Scientist: How does a small helical binder cover a surface where greasy side chains lie among acids and bases? The target is an HTH MarR-type domain-containing protein, and the binder is an 89-residue minibinder.

Target sequence: MSLTSAATLATLARTGPRRITDLAAVEGVTQPAMTALVRVMEESGLVERRGDPSDKRVTLVCLTEAGASYVRTRHQAGVHAFERLIGELTGDEVEALAAALPALKHLADLENQDRERPKQ

Starting binder: SKKDLLKVLKDSIDAMKEVDLKKIKDEEPRGIMLLAILHAGLEVKEDPSESGDMSAIETLQDRGEKYGLKQKQVNKAAKKLIKKVKENQ

Co-folded model of the target and the binder:
């Protein structure tokens, strides 16, 4: 399963049913590419297509029970692990990490400049 | 190893370029977002399977939503992070 398909499943779990055009926009891919991914996920039993009750011309991509269960299992494992780790840090430790971000970006920029210098 | 941690940190900083962190004005949420990206990268390095990919994506989408980051940017950052971490294996 591609990373775009994985991200699409995660999106559907968070937002509910979506149009292929909306999913393509959220993932930054073309509509034909998203249609192909949806077909693969549908063949795997993770999603299905349904009509929109408010507009029968609209087709929505929905998680199946299997798709929802798959995402829910991974959501609990990853998100809970991260939340637990953050809970063990002090506020001062988190603030120190936040304050370091600009310096890390600057160091990366300096590294690129230094690599372009002639060696002696 | 220290070299492995530095590689994941570099990949995390590169992935953060896809997200407009300037919109997170408070330092604590920005720090937590940095930690989320680094944690996701370390999870993928430890578990490069589809389960690790999904866990990393979910963590970044959840935290990005909490801080009002654009989902397209978060998804792009997550995919870039996962690809780079696996390429360095």
């Amino acid at each position: 399963m591609s990373l775009t398909s994985a991200a699409t499943l995660a999106t559907l779990a968070r937002t509910g049913p979506r149009r292929i055009t909306d999913l393509a926009a959220v993932e930054g891919v073309t509509q034909p590419a998203m249609t192909a991914l949806v077909r693969v996920m549908e063949e795997s039993g993770l999603v299905e297509r349904r009509g929109d009750p408010s507009d029968k011309r609209v087709t929505l991509v929905c998680l199946t029970e299997a798709g929802a269960s798959y995402v829910r299992t991974r959501h609990q494992a990853g998100v809970h692990a991260f939340e637990r780790l953050i809970g063990e840090l002090t506020g001062d430790e988190v603030e120190a990490l936040a304050a370091a971000l600009p310096a890390l970006k600057h160091l990366a920029d300096l590294e690129n400049q230094d690599r372009e210098r002639p060696k002696q | 190893s220290k070299k492995d941690l530095l590689k994941v940190l570099k990949d995390s900083i590169d992935a953060m370029k896809e997200v407009d962190l300037k919109k997170i004005k408070d330092e604590e949420p920005r720090g937590i977002m940095l930690l989320a990206i680094l944690h996701a990268g370390l999870e993928v390095k430890e578990d490069p399977s589809e389960s690790g990919d999904m866990s990393a994506i979910e963590t970044l989408q959840d935290r990005g939503e909490k801080y009002g980051l654009k989902q397209k940017q978060v998804n792009k950052a997550a995919k870039k992070l996962i690809k780079k971490v696996k390429e360095n294996q």

Colleague: It has to bury the nonpolar patches without stranding a charge. All the structures and binding effects here come from prediction, with no laboratory measurement behind them. Every swap is in the binder, and the residues it touches are the target's.

Scientist: What happens with E to R at position 43 and I to M at position 57? E43 grazes the target's G78 and A81, while I57 rests on A6 and A7.

Colleague: The mutant ranks worse than the start and has no reliable pose. Flexible methionine may fit those alanines less snugly, but the charge reversal could equally be responsible.

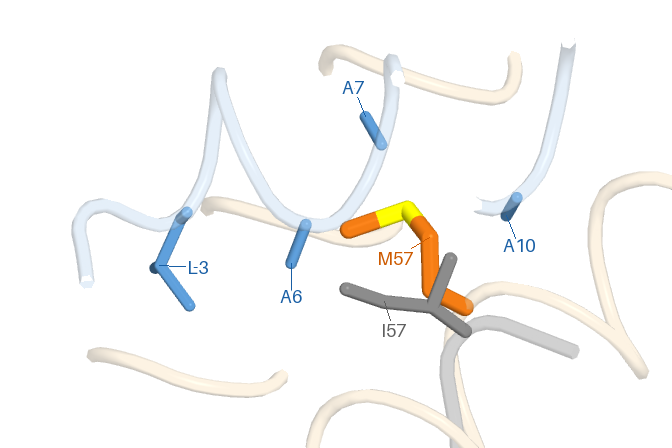
I to M at position 57 near target L3, A6, A7 and A10, with the old side chain gray, the new orange and the target blue. Dashes in these pictures mark polar contacts in a single prediction; the text goes by what most predictions agree on, which may be fewer bonds.

Scientist: And K to F at positions 72 and 79? K72 touches the target's V26. K79 lies against L3, hydrogen-bonds to T4 and the E27 backbone, and forms a salt bridge with E27.

Colleague: That is predicted to be very damaging, and the pose becomes uncertain. Phenylalanine cannot supply K79's polar bonds, a plausible cause.

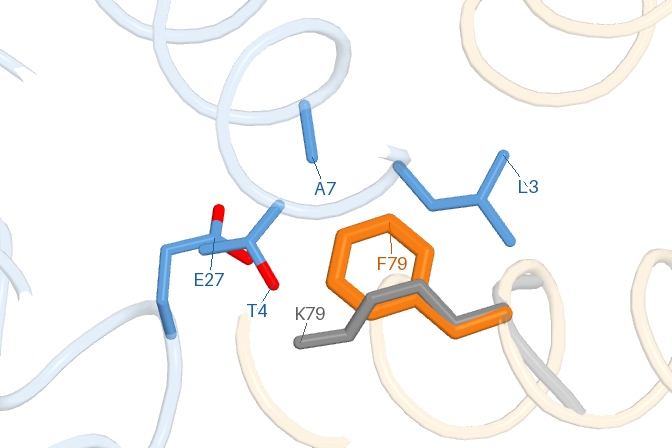
K to F at position 79, overlaid on the earlier pose, with target L3, T4, A7 and E27.

Scientist: Take I to L at position 13, Q to N at position 61 and K to M at position 83. I13 meets the target's L104 and K105, Q61 hydrogen-bonds to R14 and the A7 backbone, and K83 touches L3.

Colleague: It scores far below the start, without a dependable pose. Asparagine may be too short for Q61's bonds, though the swaps can't be separated.

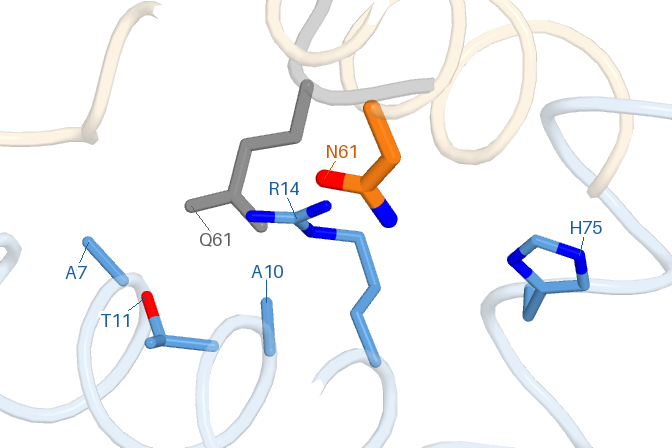
Q to N at position 61, overlaid on the earlier pose, with target A7, A10, T11, R14 and H75.

Scientist: What about M to Y at position 54, Q to I at position 61 and Q to D at position 71? M54 nestles among the target's A6, L9, Y70 and R74. Q61 bonds as before, and Q71 hydrogen-bonds to T11 and touches V26.

Colleague: The modelled interaction gets much weaker, with no clear placement. Tyrosine may crowd M54's niche, and isoleucine's side chain cannot hydrogen-bond.

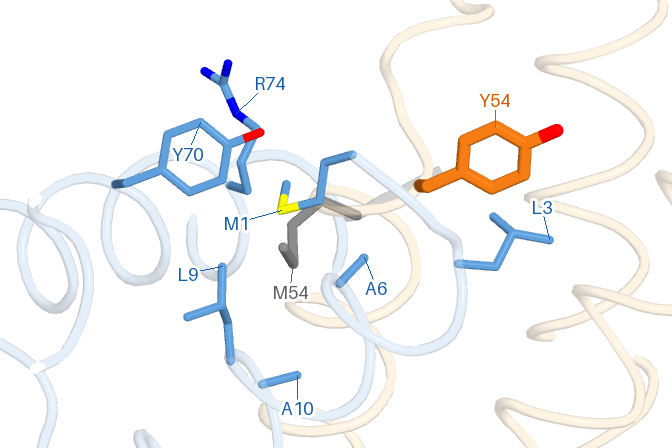
M to Y at position 54, overlaid on the earlier pose, with target residues including A6, L9, Y70 and R74.

Scientist: Suppose we make E to F at position 28 and A to I at position 36. E28 sits near the target's like-charged E95, and A36 against F82.

Colleague: It ranks far worse, and the pose is unresolved. Any relief from repulsion may be outweighed by extra bulk, particularly against F82.

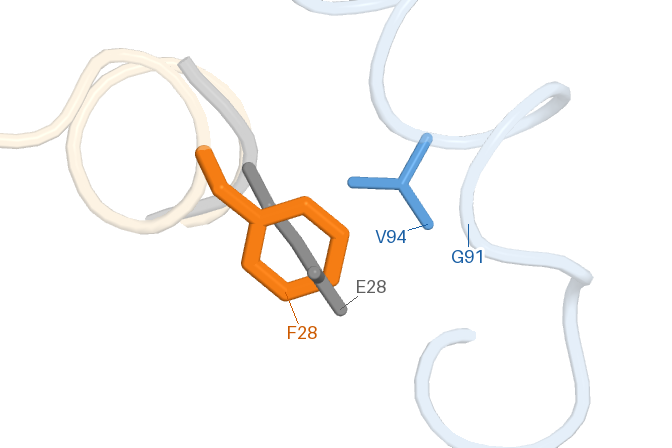
E to F at position 28, with target G91 and V94.

Scientist: How about R to F at position 30, which brushes the target's A98, with Q to E at position 61, the partner of A7 and R14?

Colleague: It falls far below the start, with no trustworthy pose. Glutamate could attract R14, but cannot donate a hydrogen bond to a backbone carbonyl, which may matter.

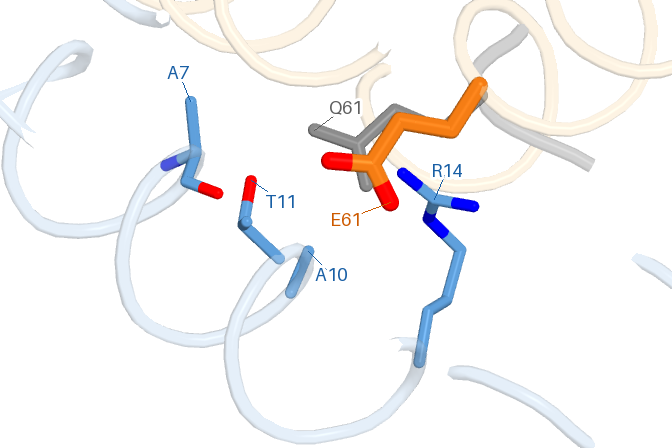
Q to E at position 61, overlaid on the earlier pose, with target A7, A10, T11 and R14.

Scientist: Now S to D at position 51, D to F at position 53 and K to M at position 79. S51 touches the target's R74, D53 touches L3, and K79 links L3, T4 and E27.

Colleague: This is predicted to be severely damaging, leaving the placement in doubt. Methionine keeps roughly lysine's shape without its charge, so the loss of pairing with E27 is one suspect.

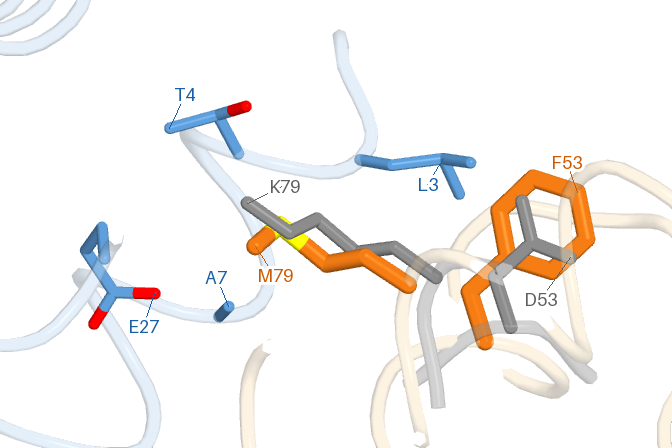
K to M at position 79 and D to F at position 53, with target L3, T4, A7 and E27.

Scientist: And L to M at position 21, I to L at position 32 and T to N at position 59? L21 skims the target's L101, I32 lies on F82 and V94, and T59 on F82.

Colleague: It ranks worse and yields no convincing pose. Packing around F82 may be sensitive to side-chain branching.

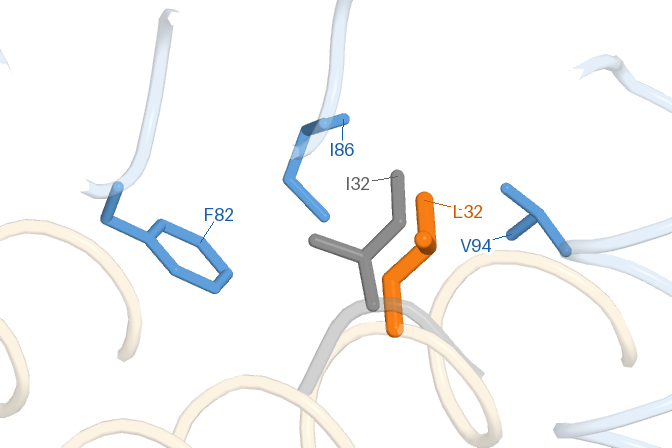
I to L at position 32, overlaid on the earlier pose, with target F82, I86 and V94.

Scientist: Consider E to I at position 43, I to T at position 57 and D to N at position 62. E43 grazes the target's G78 and A81, I57 covers A6 and A7, and D62 touches V79 near the like-charged E83.

Colleague: The modelled interaction gets far weaker, with an uncertain pose. Smaller, polar threonine may cover the alanines poorly. Any benefit of neutralizing D62 is hidden.

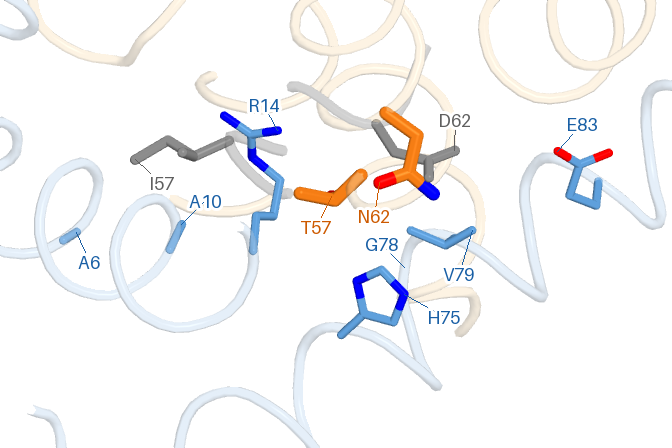
I to T at position 57 and D to N at position 62, overlaid on the earlier pose, with target residues including A6, V79 and E83.

Scientist: What of L to A at position 34, M to F at position 54 and Q to G at position 61? L34 covers the target's L101, M54 fills its niche by Y70, and Q61 bonds to A7 and R14.

Colleague: It scores far below the start and has no firm placement. Two side chains shrink, probably losing contact, and glycine can also loosen a helix.

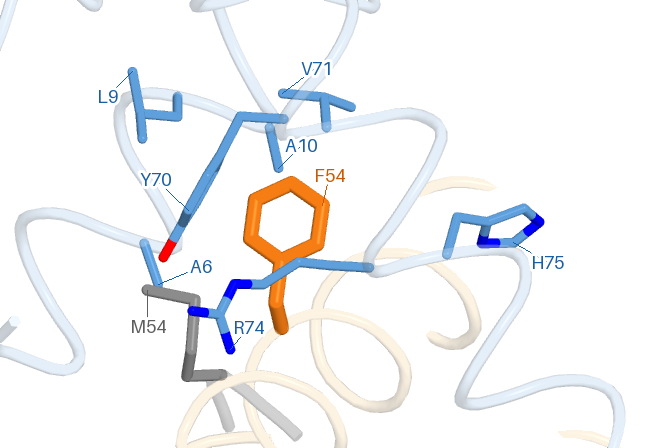
M to F at position 54, with target residues including A6, L9, Y70 and R74.

Scientist: Then K to S at position 2 and E to K at position 28? K2 has no lasting contact, and E28 is the acid near the target's E95.

Colleague: This ranks better and becomes the best design so far, so both swaps carry forward. S2 stays out of contact, while K28 rests on V94. Elsewhere, binder E50 trades packing on M1 for a hydrogen bond to Y70, M54 reaches V71, and S55 bonds to the G78 backbone. Removing repulsion from E95 is a likely contributor.

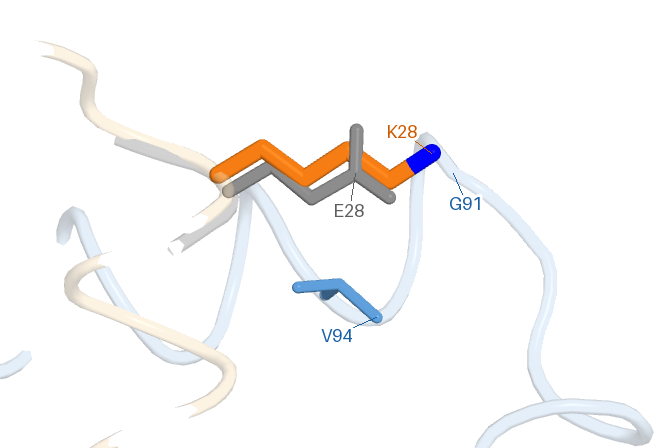
E to K at position 28, with target G91 and V94.

Scientist: On that design, take D to E at position 62, E to D at position 65 and K to E at position 79. D62 is near the target's E83, E65 pairs with R14, and K79 engages L3, T4 and E27.

Colleague: It ranks far worse. E62 only brushes V79, and D65 hardly reaches R14. E79 keeps L3 but faces E27 with the same charge. Losing both salt bridges probably explains much of it.

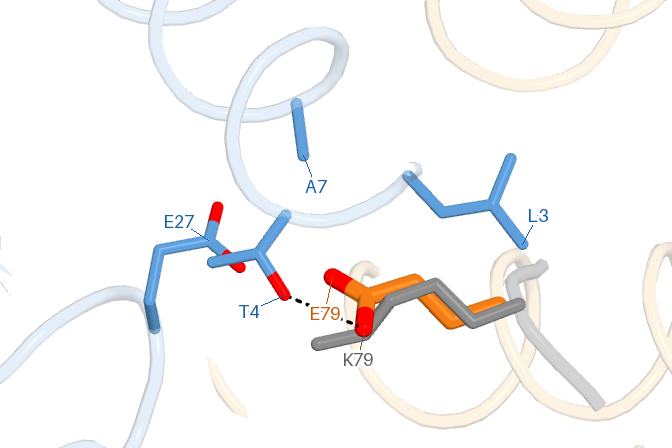
K to E at position 79, with target L3, T4, A7 and E27.

Scientist: What about L to Y at position 9 and Q to T at position 71? L9 touches the target's L104. Q71 now hydrogen-bonds to T11 and R14 and rests on V26.

Colleague: It scores below the best design so far. Y9 finds no stable contact, and T71 only skims T11 and V26, suggesting that position needs reach. Binder K28 also loses V94.

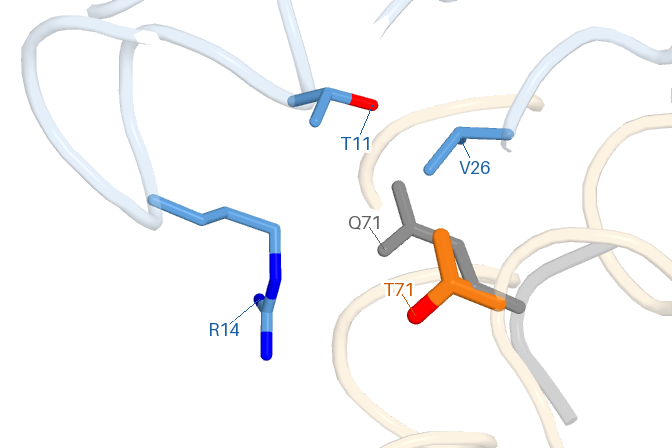
Q to T at position 71, with target T11, R14 and V26.

Scientist: And L to F at position 34, on the target's L101, with S to A at position 51, on R74?

Colleague: That is predicted to be tolerated, ranking about level, and isn't kept. F34 reaches both L101 and L104, but A51 scarcely touches R74, and binder E50 loses its bond to Y70. Gains and losses may cancel.

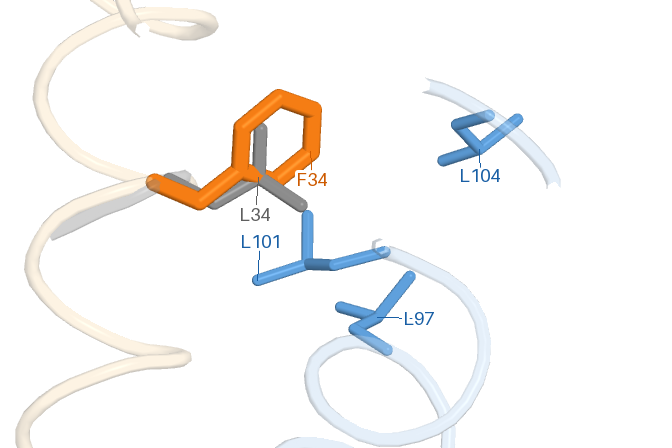
L to F at position 34, with target L97, L101 and L104.

Scientist: Take K to E at position 3, E to L at position 58 and Q to E at position 71. K3 has no lasting contact, E58 touches and hydrogen-bonds to the target's H75, and Q71 engages T11, R14 and V26.

Colleague: The modelled interaction gets stronger, and all three carry forward. E3 remains out of contact. L58 settles among A10, V71, R74 and H75, while E71 keeps V26 and forms salt bridges with R14 and R18. Nonpolar burial and charge pairing could both help, though neither is isolated.

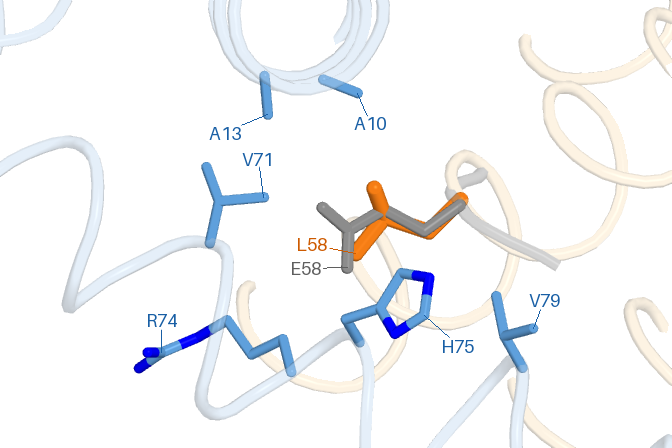
E to L at position 58, with target residues including A10, V71, R74 and H75.

Scientist: How about S to F at position 55 and K to S at position 72? S55 hydrogen-bonds to the target's R74 backbone, and K72 touches V26.

Colleague: It ranks worse than the best design so far. F55 lies on G78 without that bond, and S72 still touches V26. Binder H39 loses L85, and N75 loses a bond to the V26 backbone. The ring's packing may not repay the missing hydrogen bonds.

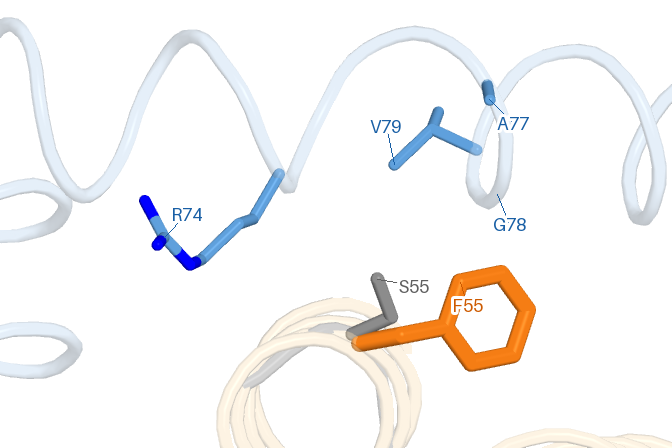
S to F at position 55, with target R74, A77, G78 and V79.

Scientist: And G to A at position 31 with S to D at position 51? G31 has no stable contact, and S51 now only grazes the target's R74.

Colleague: This is predicted to be advantageous, and both are kept. A31 meets L97 and A98, while D51 hydrogen-bonds to Y70 and lies against R74. Alanine probably fills a gap and steadies its helix. The earlier mutant carrying D51 may have suffered from its other swaps.

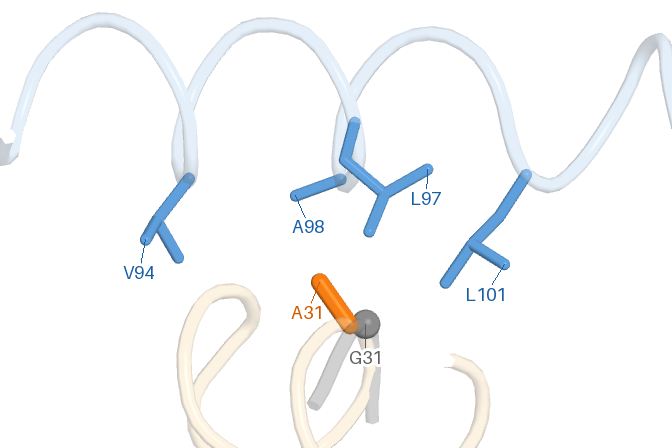
G to A at position 31, with target V94, L97, A98 and L101.

Scientist: Which design is best overall?

Colleague: That one. It ranks far better than the start, with a confidently predicted interface, and carries S2, E3, K28, A31, D51, L58 and E71.

Final binder: SSEDLLKVLKDSIDAMKEVDLKKIKDEKPRAIMLLAILHAGLEVKEDPSEDGDMSAILTLQDRGEKYGLKEKQVNKAAKKLIKKVKENQ

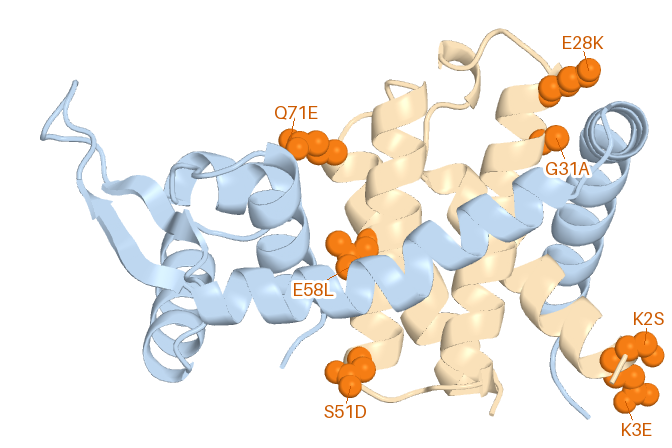
The final complex, with the target pale blue, the binder pale orange and changed side chains as orange spheres.

Scientist: So what does this target want?

Colleague: The predictions favor nonpolar cover from binder A31, I32, L34, L35 and A36 over the target's stretch from F82 to L101, and from M54, I57 and L58 between A6 and H75. They favor matched charges: binder K28 with the target's E95, K79 with E27, R63 with E83, and E65 and E71 with R14. Binder Q61, D51 and S55 supply hydrogen bonds.

They argue against acids facing E27 or E95, shorter side chains at 65 or 71, rings at 54 or 55, and replacing Q61 or K79. Since swaps always come in groups, each of these preferences remains an inference.